User: The target is a DUF4351 domain-containing protein from Gammaproteobacteria: MEASDNVFALVVMAQIRAKVTDDAETLKRWKFRLMRLMYERGYERALIVELFRLIDWMIRLPEELEAEFRRELYAYEEQYQMPYVTTVERAGIEKGKIVGMQQGEATILMMQLEEKFGSDSLAAHRERIVAADPEELLQWSKRILTAETPETVFH

The starting minibinder is: GDEFMEKLIKEFAQTAAKIYERLEKYDDDDPDSIMDVFEAFLDFLVAILKLIRAARKEDDDDEED

Modelled complex:
Amino acid sequence: MEASDNVFALVVMAQIRAKVTDDAETLKRWKFRLMRLMYERGYERALIVELFRLIDWMIRLPEELEAEFRRELYAYEEQYQMPYVTTVERAGIEKGKIVGMQQGEATILMMQLEEKFGSDSLAAHRERIVAADPEELLQWSKRILTAETPETVFH
Amino acid sequence: GDEFMEKLIKEFAQTAAKIYERLEKYDDDDPDSIMDVFEAFLDFLVAILKLIRAARKEDDDDEED
């Protein structure tokens, strides 16, 4: 499972939007440019599908703009004979491995805690991270990006 | 620890730092500055996916015992 619920990606995207723009029309153009860049880099199909799910989850557009984005994406994929994402969406494959999302996020947070603050910090906080609910994981994932001490992550 | 996992964690941290570096240089009047941010962001997303995939494989291996 899936990067689609990854809290670190959401936090970074929110910071990009805060710095640059929150206009929905501009976000649609960004979403499309990001998809196009992904194709231009020549990633394997499985990676493109995973990246699309993450990007789609992070960049939510109003319904009308989402429909416009999808039409542009389908046209782009048809023009270049790269039906990777549209095939996945038409098949409806995106449902569910939600249970694994929280475990993946907790694992990444534990890895970041150890890398940033050392193994003693991880040992001190591992159980609370593993037992955390989604709201707690979100809060701590935001804090660890700027925390100067491990204690400021969890207060 | 696993040298491969440590490499992925360091790569992840480097891609995150690159995003913030490019955001510091972002200029509304320079159309290339937003593409620099997008390129760094895409690298960051790839690094996240690599970490998640590596973490899943480690869990699967542990369960096989």

Where does it sit?

Model: Its two helices cover a largely nonpolar target surface including F8, V12, I16, W30, L34, L37, L51 and L54, with R41 at the edge. All structures and binding outcomes here are computed, not measured.

User: Binder L23 packs against target I16 and K19, F38 against W30 and L34, while I52 and R56 graze the N-terminus. Is L23R+F38L+I52V+R56L positive, negative or null for affinity?

Model: Negative, the prediction says. R23 hydrogen-bonds to target Q15 and L38 adds R33, but the pose shifts and binder F12 and Y20 lose their contacts. Trading packing for a polar bond may unsettle the first helix.

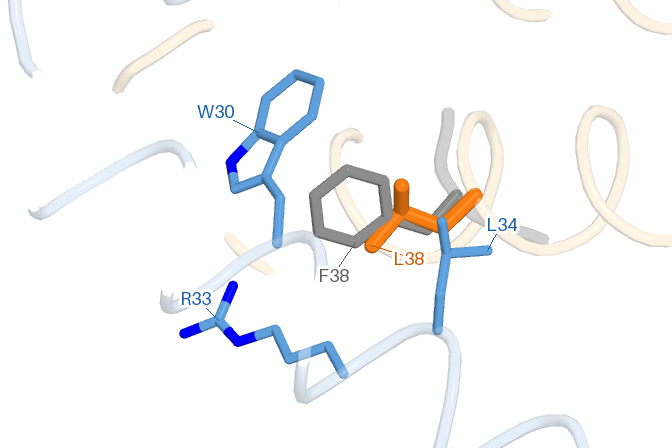
F38L beside target W30, R33 and L34, with the old side chain gray, the new one orange and target residues blue. Only one of the repeated predictions is pictured each time, with dashes for its possible hydrogen bonds; only those that persist from model to model count as bonds in the text.

User: Binder D43 forms a salt bridge with target R41, and F44 lies on F8, A9 and V12. Is binding preserved, improved or reduced after D43A+F44L?

Model: Greatly reduced in the prediction, with no reliable pose. Losing the charge pair, the broad ring or both could be responsible.

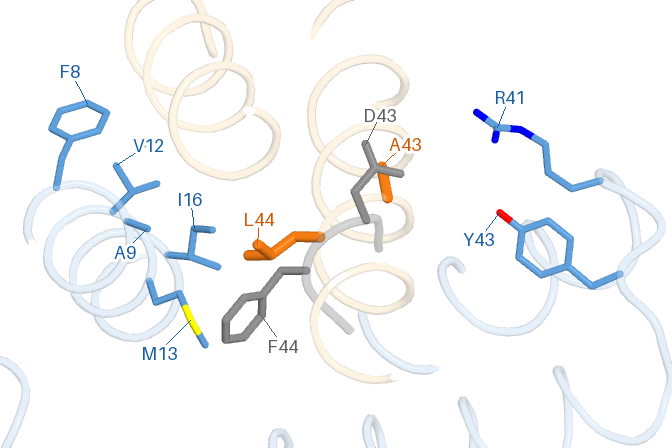
D43A+F44L near target F8, V12 and R41.

User: Binder L42 nestles among target L37, M38, R41, Y43 and L51, and F44 covers the F8 patch. Does L42Q+F44E bind more tightly than the running best?

Model: No, far less tightly by prediction, and its placement is uncertain. Burying an amide and a charge against greasy surfaces probably costs too much lost hydration.

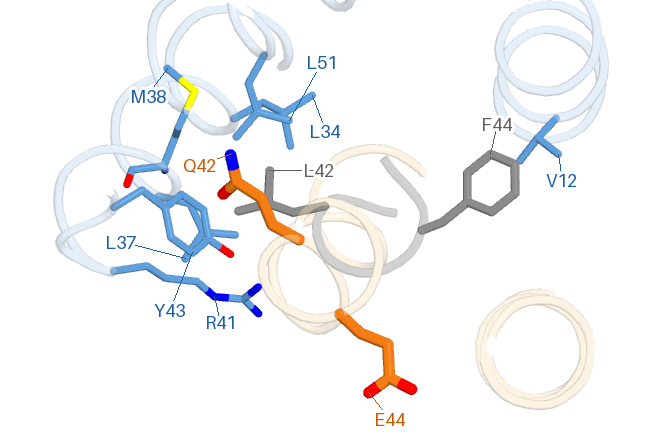
L42Q+F44E overlaid on the earlier pose, near target V12, L37 and L51.

User: Binder I34 touches target V20 and W30, V37 touches I16, F38 meets W30 and L34, and L42 fills the L37 pocket. Should I34V+V37S+F38Y+L42R be avoided?

Model: Yes, predicted binding drops sharply, leaving no dependable pose. Arginine in a nonpolar pocket beside the target's positive R41 is a plausible culprit, though it isn't tested alone.

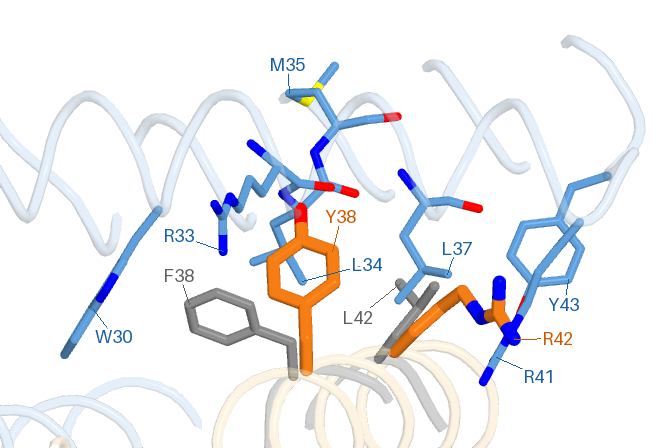
L42R and F38Y overlaid on the earlier pose, near target W30, L37 and R41.

User: Binder L49 rests on target E50 and L51, and R56 brushes M1. Should I prioritize L49M+R56M?

Model: No, expected binding falls. M49 adds target L47 and M56 stays peripheral, while binder I34 loses V20 and L42 loses L51. These small changes don't clearly explain the drop.

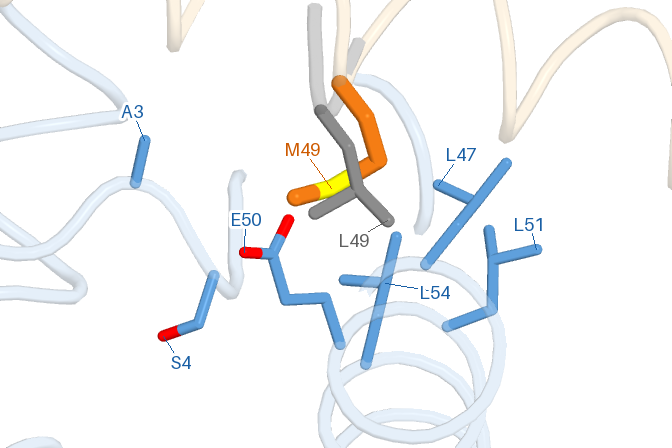
L49M beside target L47, E50 and L51.

User: Binder F41 contacts target V12, M13, I16, L34 and M58, and F44 contacts F8, A9 and V12. How does F41L+F44Y rate for affinity?

Model: Positive, most likely, and it becomes the running best. L41 keeps target I16 and M58, while Y44 retains F8 and V12 and hydrogen-bonds to F8's backbone. A smaller side chain at 41 may let the helix seat better, but the replacements can't be credited separately.

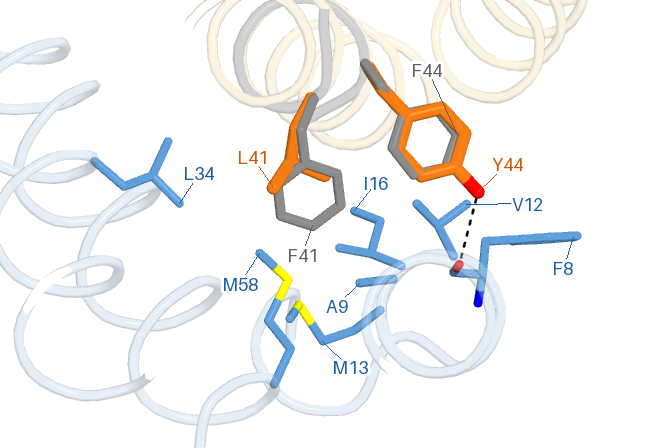
F41L+F44Y among target F8, V12, I16 and M58.

User: Binder I9 has no steady contact, I34 and F38 share target W30, and L42 occupies the L37 pocket. What does I9F+I34V+F38L+L42M do to binding?

Model: It improves predicted binding, and all four carry forward. V34 and L38 stay on target W30, M42 adds L34, and F9 has no steady partner. Smaller neighbors and a flexible methionine may fit this nonpolar surface more comfortably.

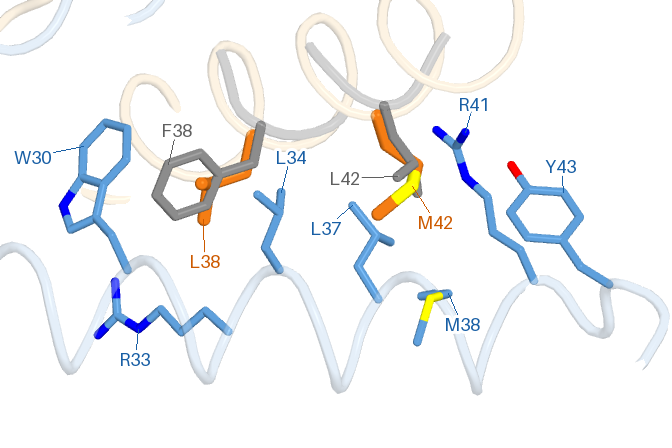
L42M and F38L near target W30, L34 and L37.

User: Binder L45 sits on target L54, I55 and M58, and I48 now touches F8. Is L45Y+I48M a tighter binder than the running best?

Model: No, it is predicted to be much weaker, with no trustworthy pose. Tyrosine may be too bulky and polar for the aliphatic pocket around 45, although M48 could contribute.

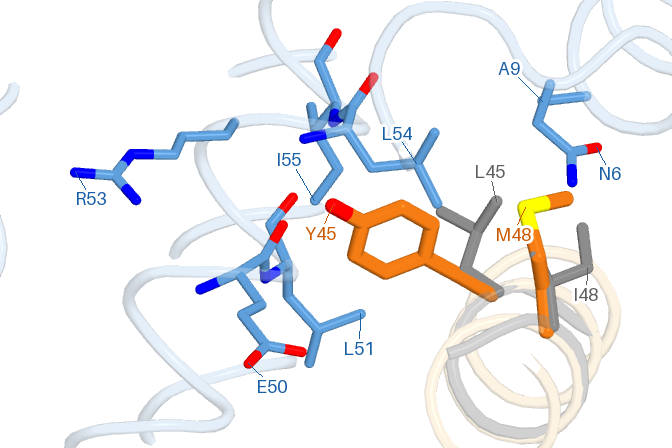
L45Y+I48M overlaid on the earlier pose, near target N6, L54 and I55.

User: Binder E24 grazes target K19, L38 touches W30 and R33, D43 pairs with R41, and Y44 bonds to F8's backbone. Should I avoid E24L+L38M+D43N+Y44F?

Model: Yes, modelled binding falls steeply. L24 touches nothing steadily, M38 adds target L34, N43 only hydrogen-bonds to R41, and F44 moves to M13 and I16. The lost charge pair and displaced ring may both matter.

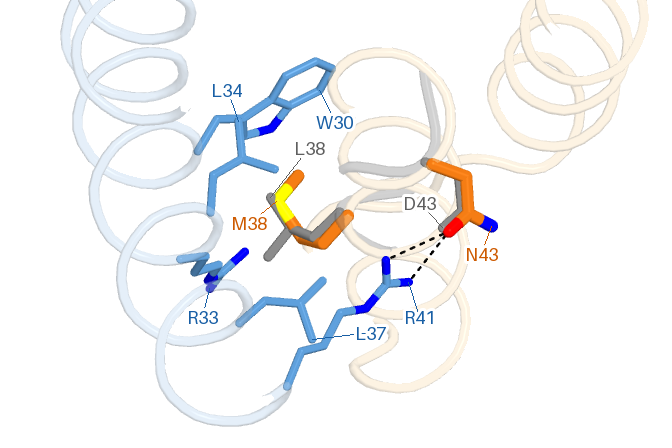
L38M and D43N near target W30, L34 and R41, with the old binder overlaid on the new pose.

User: Binder E24 and I52 skim target K19 and N6, Y44 lies on F8 and V12, and R53 pairs with E44 and E50. Does E24A+Y44H+I52V+R53V deserve priority?

Model: Not particularly; predicted binding is about unchanged, so the running best stays. A24 and V53 lack steady contacts, while H44 and V52 only graze the target. Neither Y44's hydrogen bond nor R53's salt bridges seem essential here.

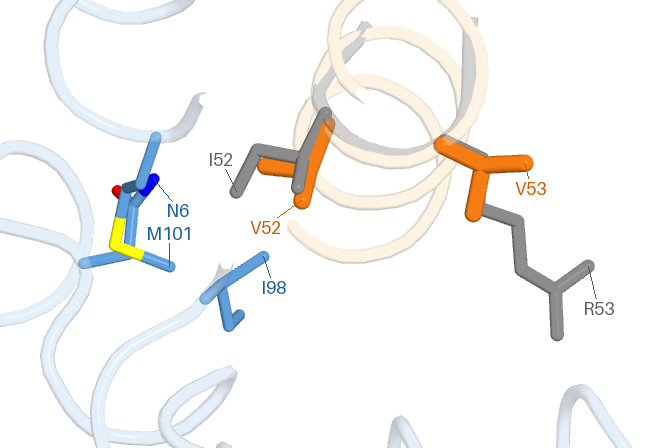
I52V and R53V near target N6, I98 and M101, with the old binder overlaid on the new pose.

User: Binder A16 has no steady partner, and I19 touches target V12. Is A16Q+I19F positive, negative or null?

Model: Positive for predicted affinity, giving a new running best. Q16 hydrogen-bonds to target Q112 and packs against L145, while F19 spans V12 and I16. Y44's backbone bond disappears, but the longer side chains plausibly help bridge the original site and the target's C-terminal region.

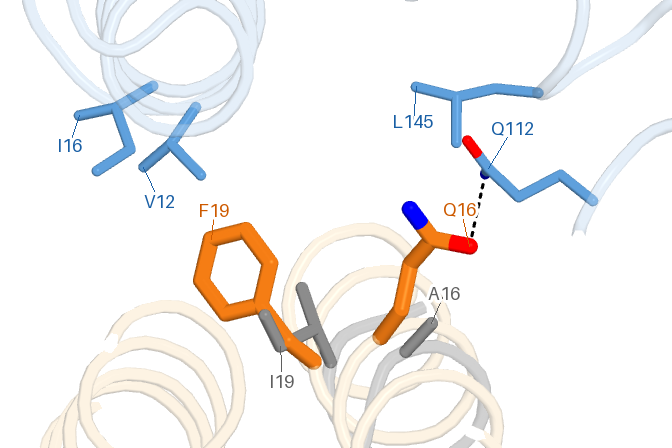
A16Q+I19F near target V12, I16, Q112 and L145, with the old binder overlaid on the new pose.

User: Binder E24 now pairs with target K19, and A55 rests on G104 and T107. Does E24N+A55I preserve, improve or reduce binding?

Model: It roughly preserves predicted binding and isn't carried forward. N24 hydrogen-bonds to target K19 and I55 adds I108, but some packing elsewhere disappears. The gains and losses may cancel.

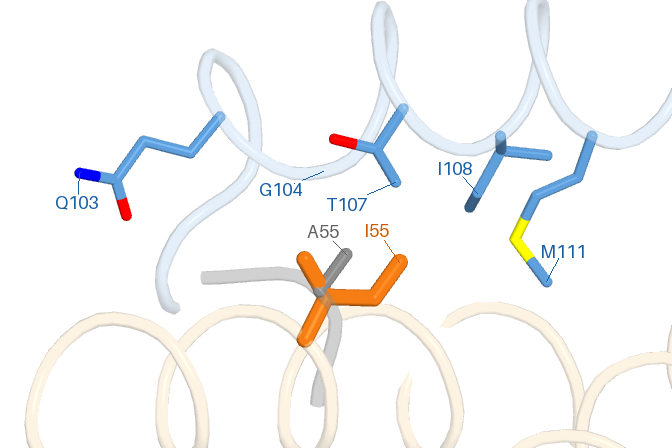
A55I beside target G104, T107 and I108.

User: Binder F12, I48 and I52 surround target F8, with F12 and I52 also on I108, and E39 touches L37. Does F12D+E39M+I48D+I52F bind more tightly than the running best?

Model: No, much less tightly in the model. D12 and F52 lose steady contact, D48 hydrogen-bonds to target N6 instead, and M39 keeps L37. Binder F9 also leaves the M111 helix, which it had come to touch. The aspartates probably break up the nonpolar cluster around target F8.

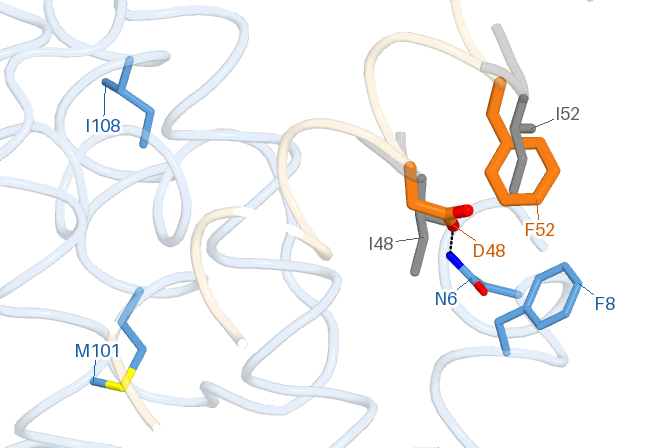
I52F and I48D near target N6, F8, M101 and I108.

User: Binder F12 lies against target F8, I108 and Q112, and Y44 against V12. Is F12S+Y44R one to avoid?

Model: Yes, a large drop is predicted. S12 loses its contacts, R44 merely brushes target F8 and V12, and neighboring packing loosens. Serine probably cannot replace a ring wedged between target helices, and arginine suits V12 poorly.

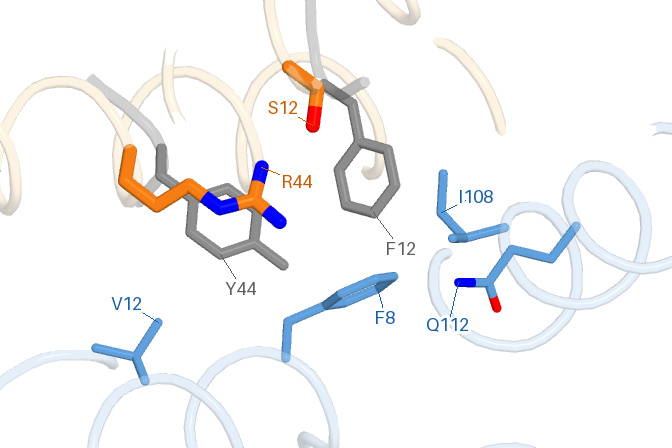
F12S+Y44R near target F8, V12, I108 and Q112.

User: Binder M35 has no steady contact now, and I48 touches target F8. Should M35E+I48Y be a priority?

Model: There's no particular reason; expected binding is similar, and the running best stands. E35 pairs with target R33, and Y48 keeps F8, adds L54 and I108, and hydrogen-bonds to N6 and E105. Position 48 seems to have room for a ring, though packing lost elsewhere may offset the gains.

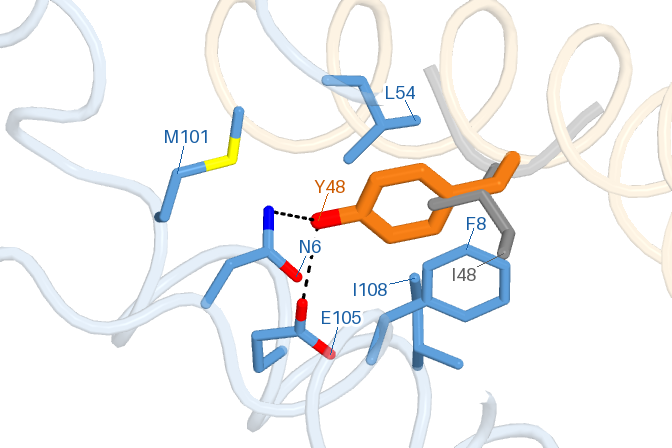
I48Y among target N6, F8, E105 and I108.

User: Binder F9 covers target M111, Q112 and E115, Q16 bonds to Q112, L49 touches E50, L51 and L54, and D59 touches Q103. How would you rate F9M+Q16N+L49A+D59S?

Model: Negative, most likely. M9 keeps only target M111, A49 only L51, N16 loses contact and S59 barely reaches Q103. Smaller side chains probably leave gaps that new salt bridges elsewhere don't make up for.

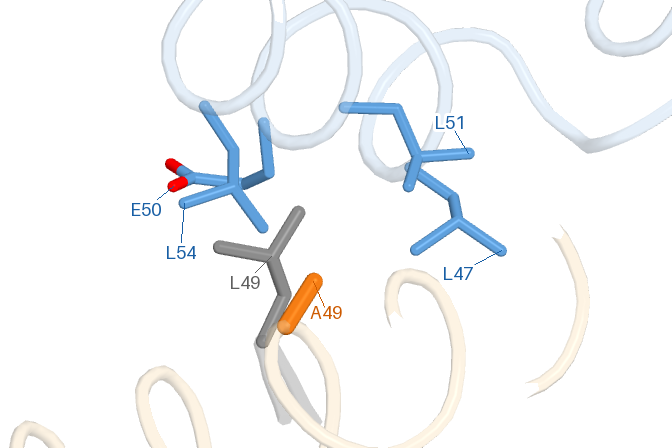
L49A beside target E50, L51 and L54.

User: Binder F9 lies on the target's M111 helix, Y26 on V20 and W30, R53 pairs with E50, and R56 bonds to V99's backbone. How does binding fare with F9G+Y26L+R53K+R56Q?

Model: It is predicted to be reduced. L26 keeps its partners, but G9 and K53 hardly reach theirs, and Q56 touches target G100 without the hydrogen bond. Glycine removes a packing surface and may also destabilize the binder's helix.

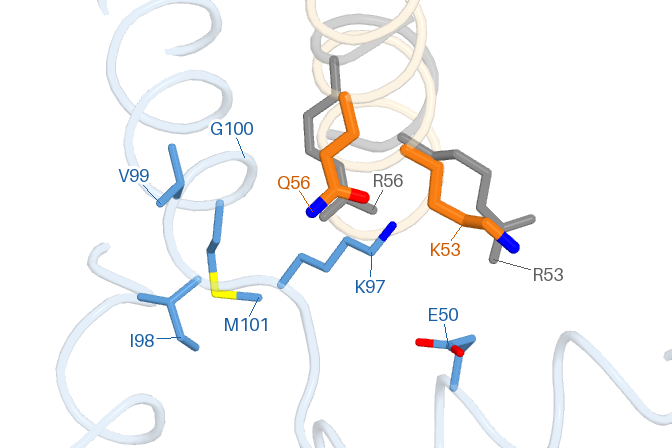
R56Q and R53K near target E50, V99 and G100.

User: Binder L23 touches target Q15 and L51 touches I108, while E24 and R53 pair with K19 and E50. Is L23W+E24Y+L51V+R53H tighter than the running best?

Model: No, weaker by prediction. W23 spreads onto target I16, K19 and W30, and H53 hydrogen-bonds to E50, but Y24 and V51 lose contact. Binder Q16 and Y20 leave target L145, suggesting that the bulky tryptophan nudges their helix aside.

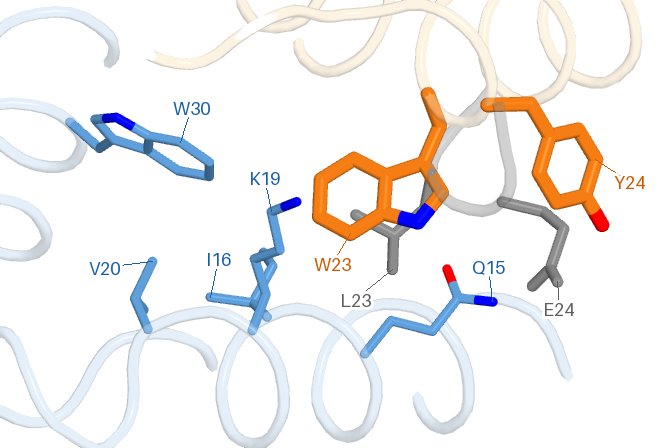
L23W and E24Y near target Q15, K19 and W30.

User: Binder F9 and Q16 meet target Q112, Y20 touches Q15 and L145, and R53 pairs with E50. Should F9N+Q16M+Y20L+R53S be avoided?

Model: Yes, computed binding drops. N9, M16 and S53 have no steady contacts, and L20 keeps only target Q15. The first helix probably loses much of its hold on the target's C-terminal region.

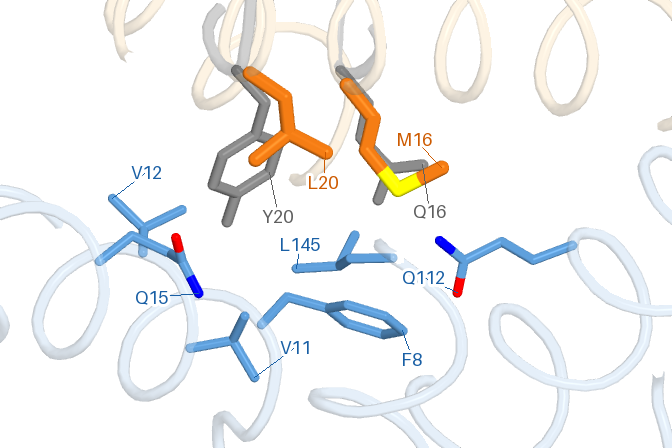
Y20L and Q16M near target Q15, Q112 and L145.

User: Which design is best overall?

Model: The one combining I9F+A16Q+I19F+I34V+F38L+F41L+L42M+F44Y, which has a confidently modelled interface and is predicted to bind far better than the start: GDEFMEKLFKEFAQTQAKFYERLEKYDDDDPDSVMDVLEALMDYLVAILKLIRAARKEDDDDEED

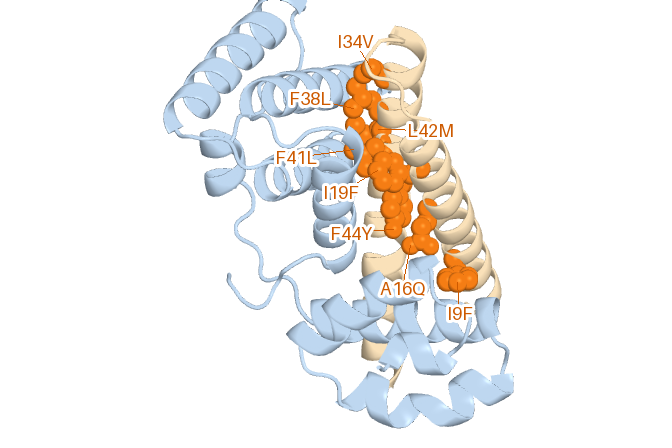
The final complex, with the target pale blue, the binder pale orange and side chains that differ from the start as orange spheres.

User: What does this target want from a binder?

Model: The predictions favor a broad nonpolar core, though grouped replacements leave individual roles uncertain. On the binder's second helix, that means moderately sized hydrophobic residues at 34, 38, 41, 42, 45 and 49, facing the target surface from W30 to M58. Tyrosine suits 44, with histidine tolerated, and aspartate at 43 complements target R41.

On the first helix, they favor phenylalanine at 9, 12 and 19, glutamine at 16 and tyrosine at 20, linking target F8 and V12 to M111, Q112 and L145. Binder I48 and I52 complete the cluster around target F8.

They disfavor polar or charged residues at binder 12 and 42, charges at 44 and 48, tyrosine at 45, and smaller side chains at 9. Positions 24, 35, 53 and 55 look more forgiving, and extra contacts alone don't guarantee better predicted binding.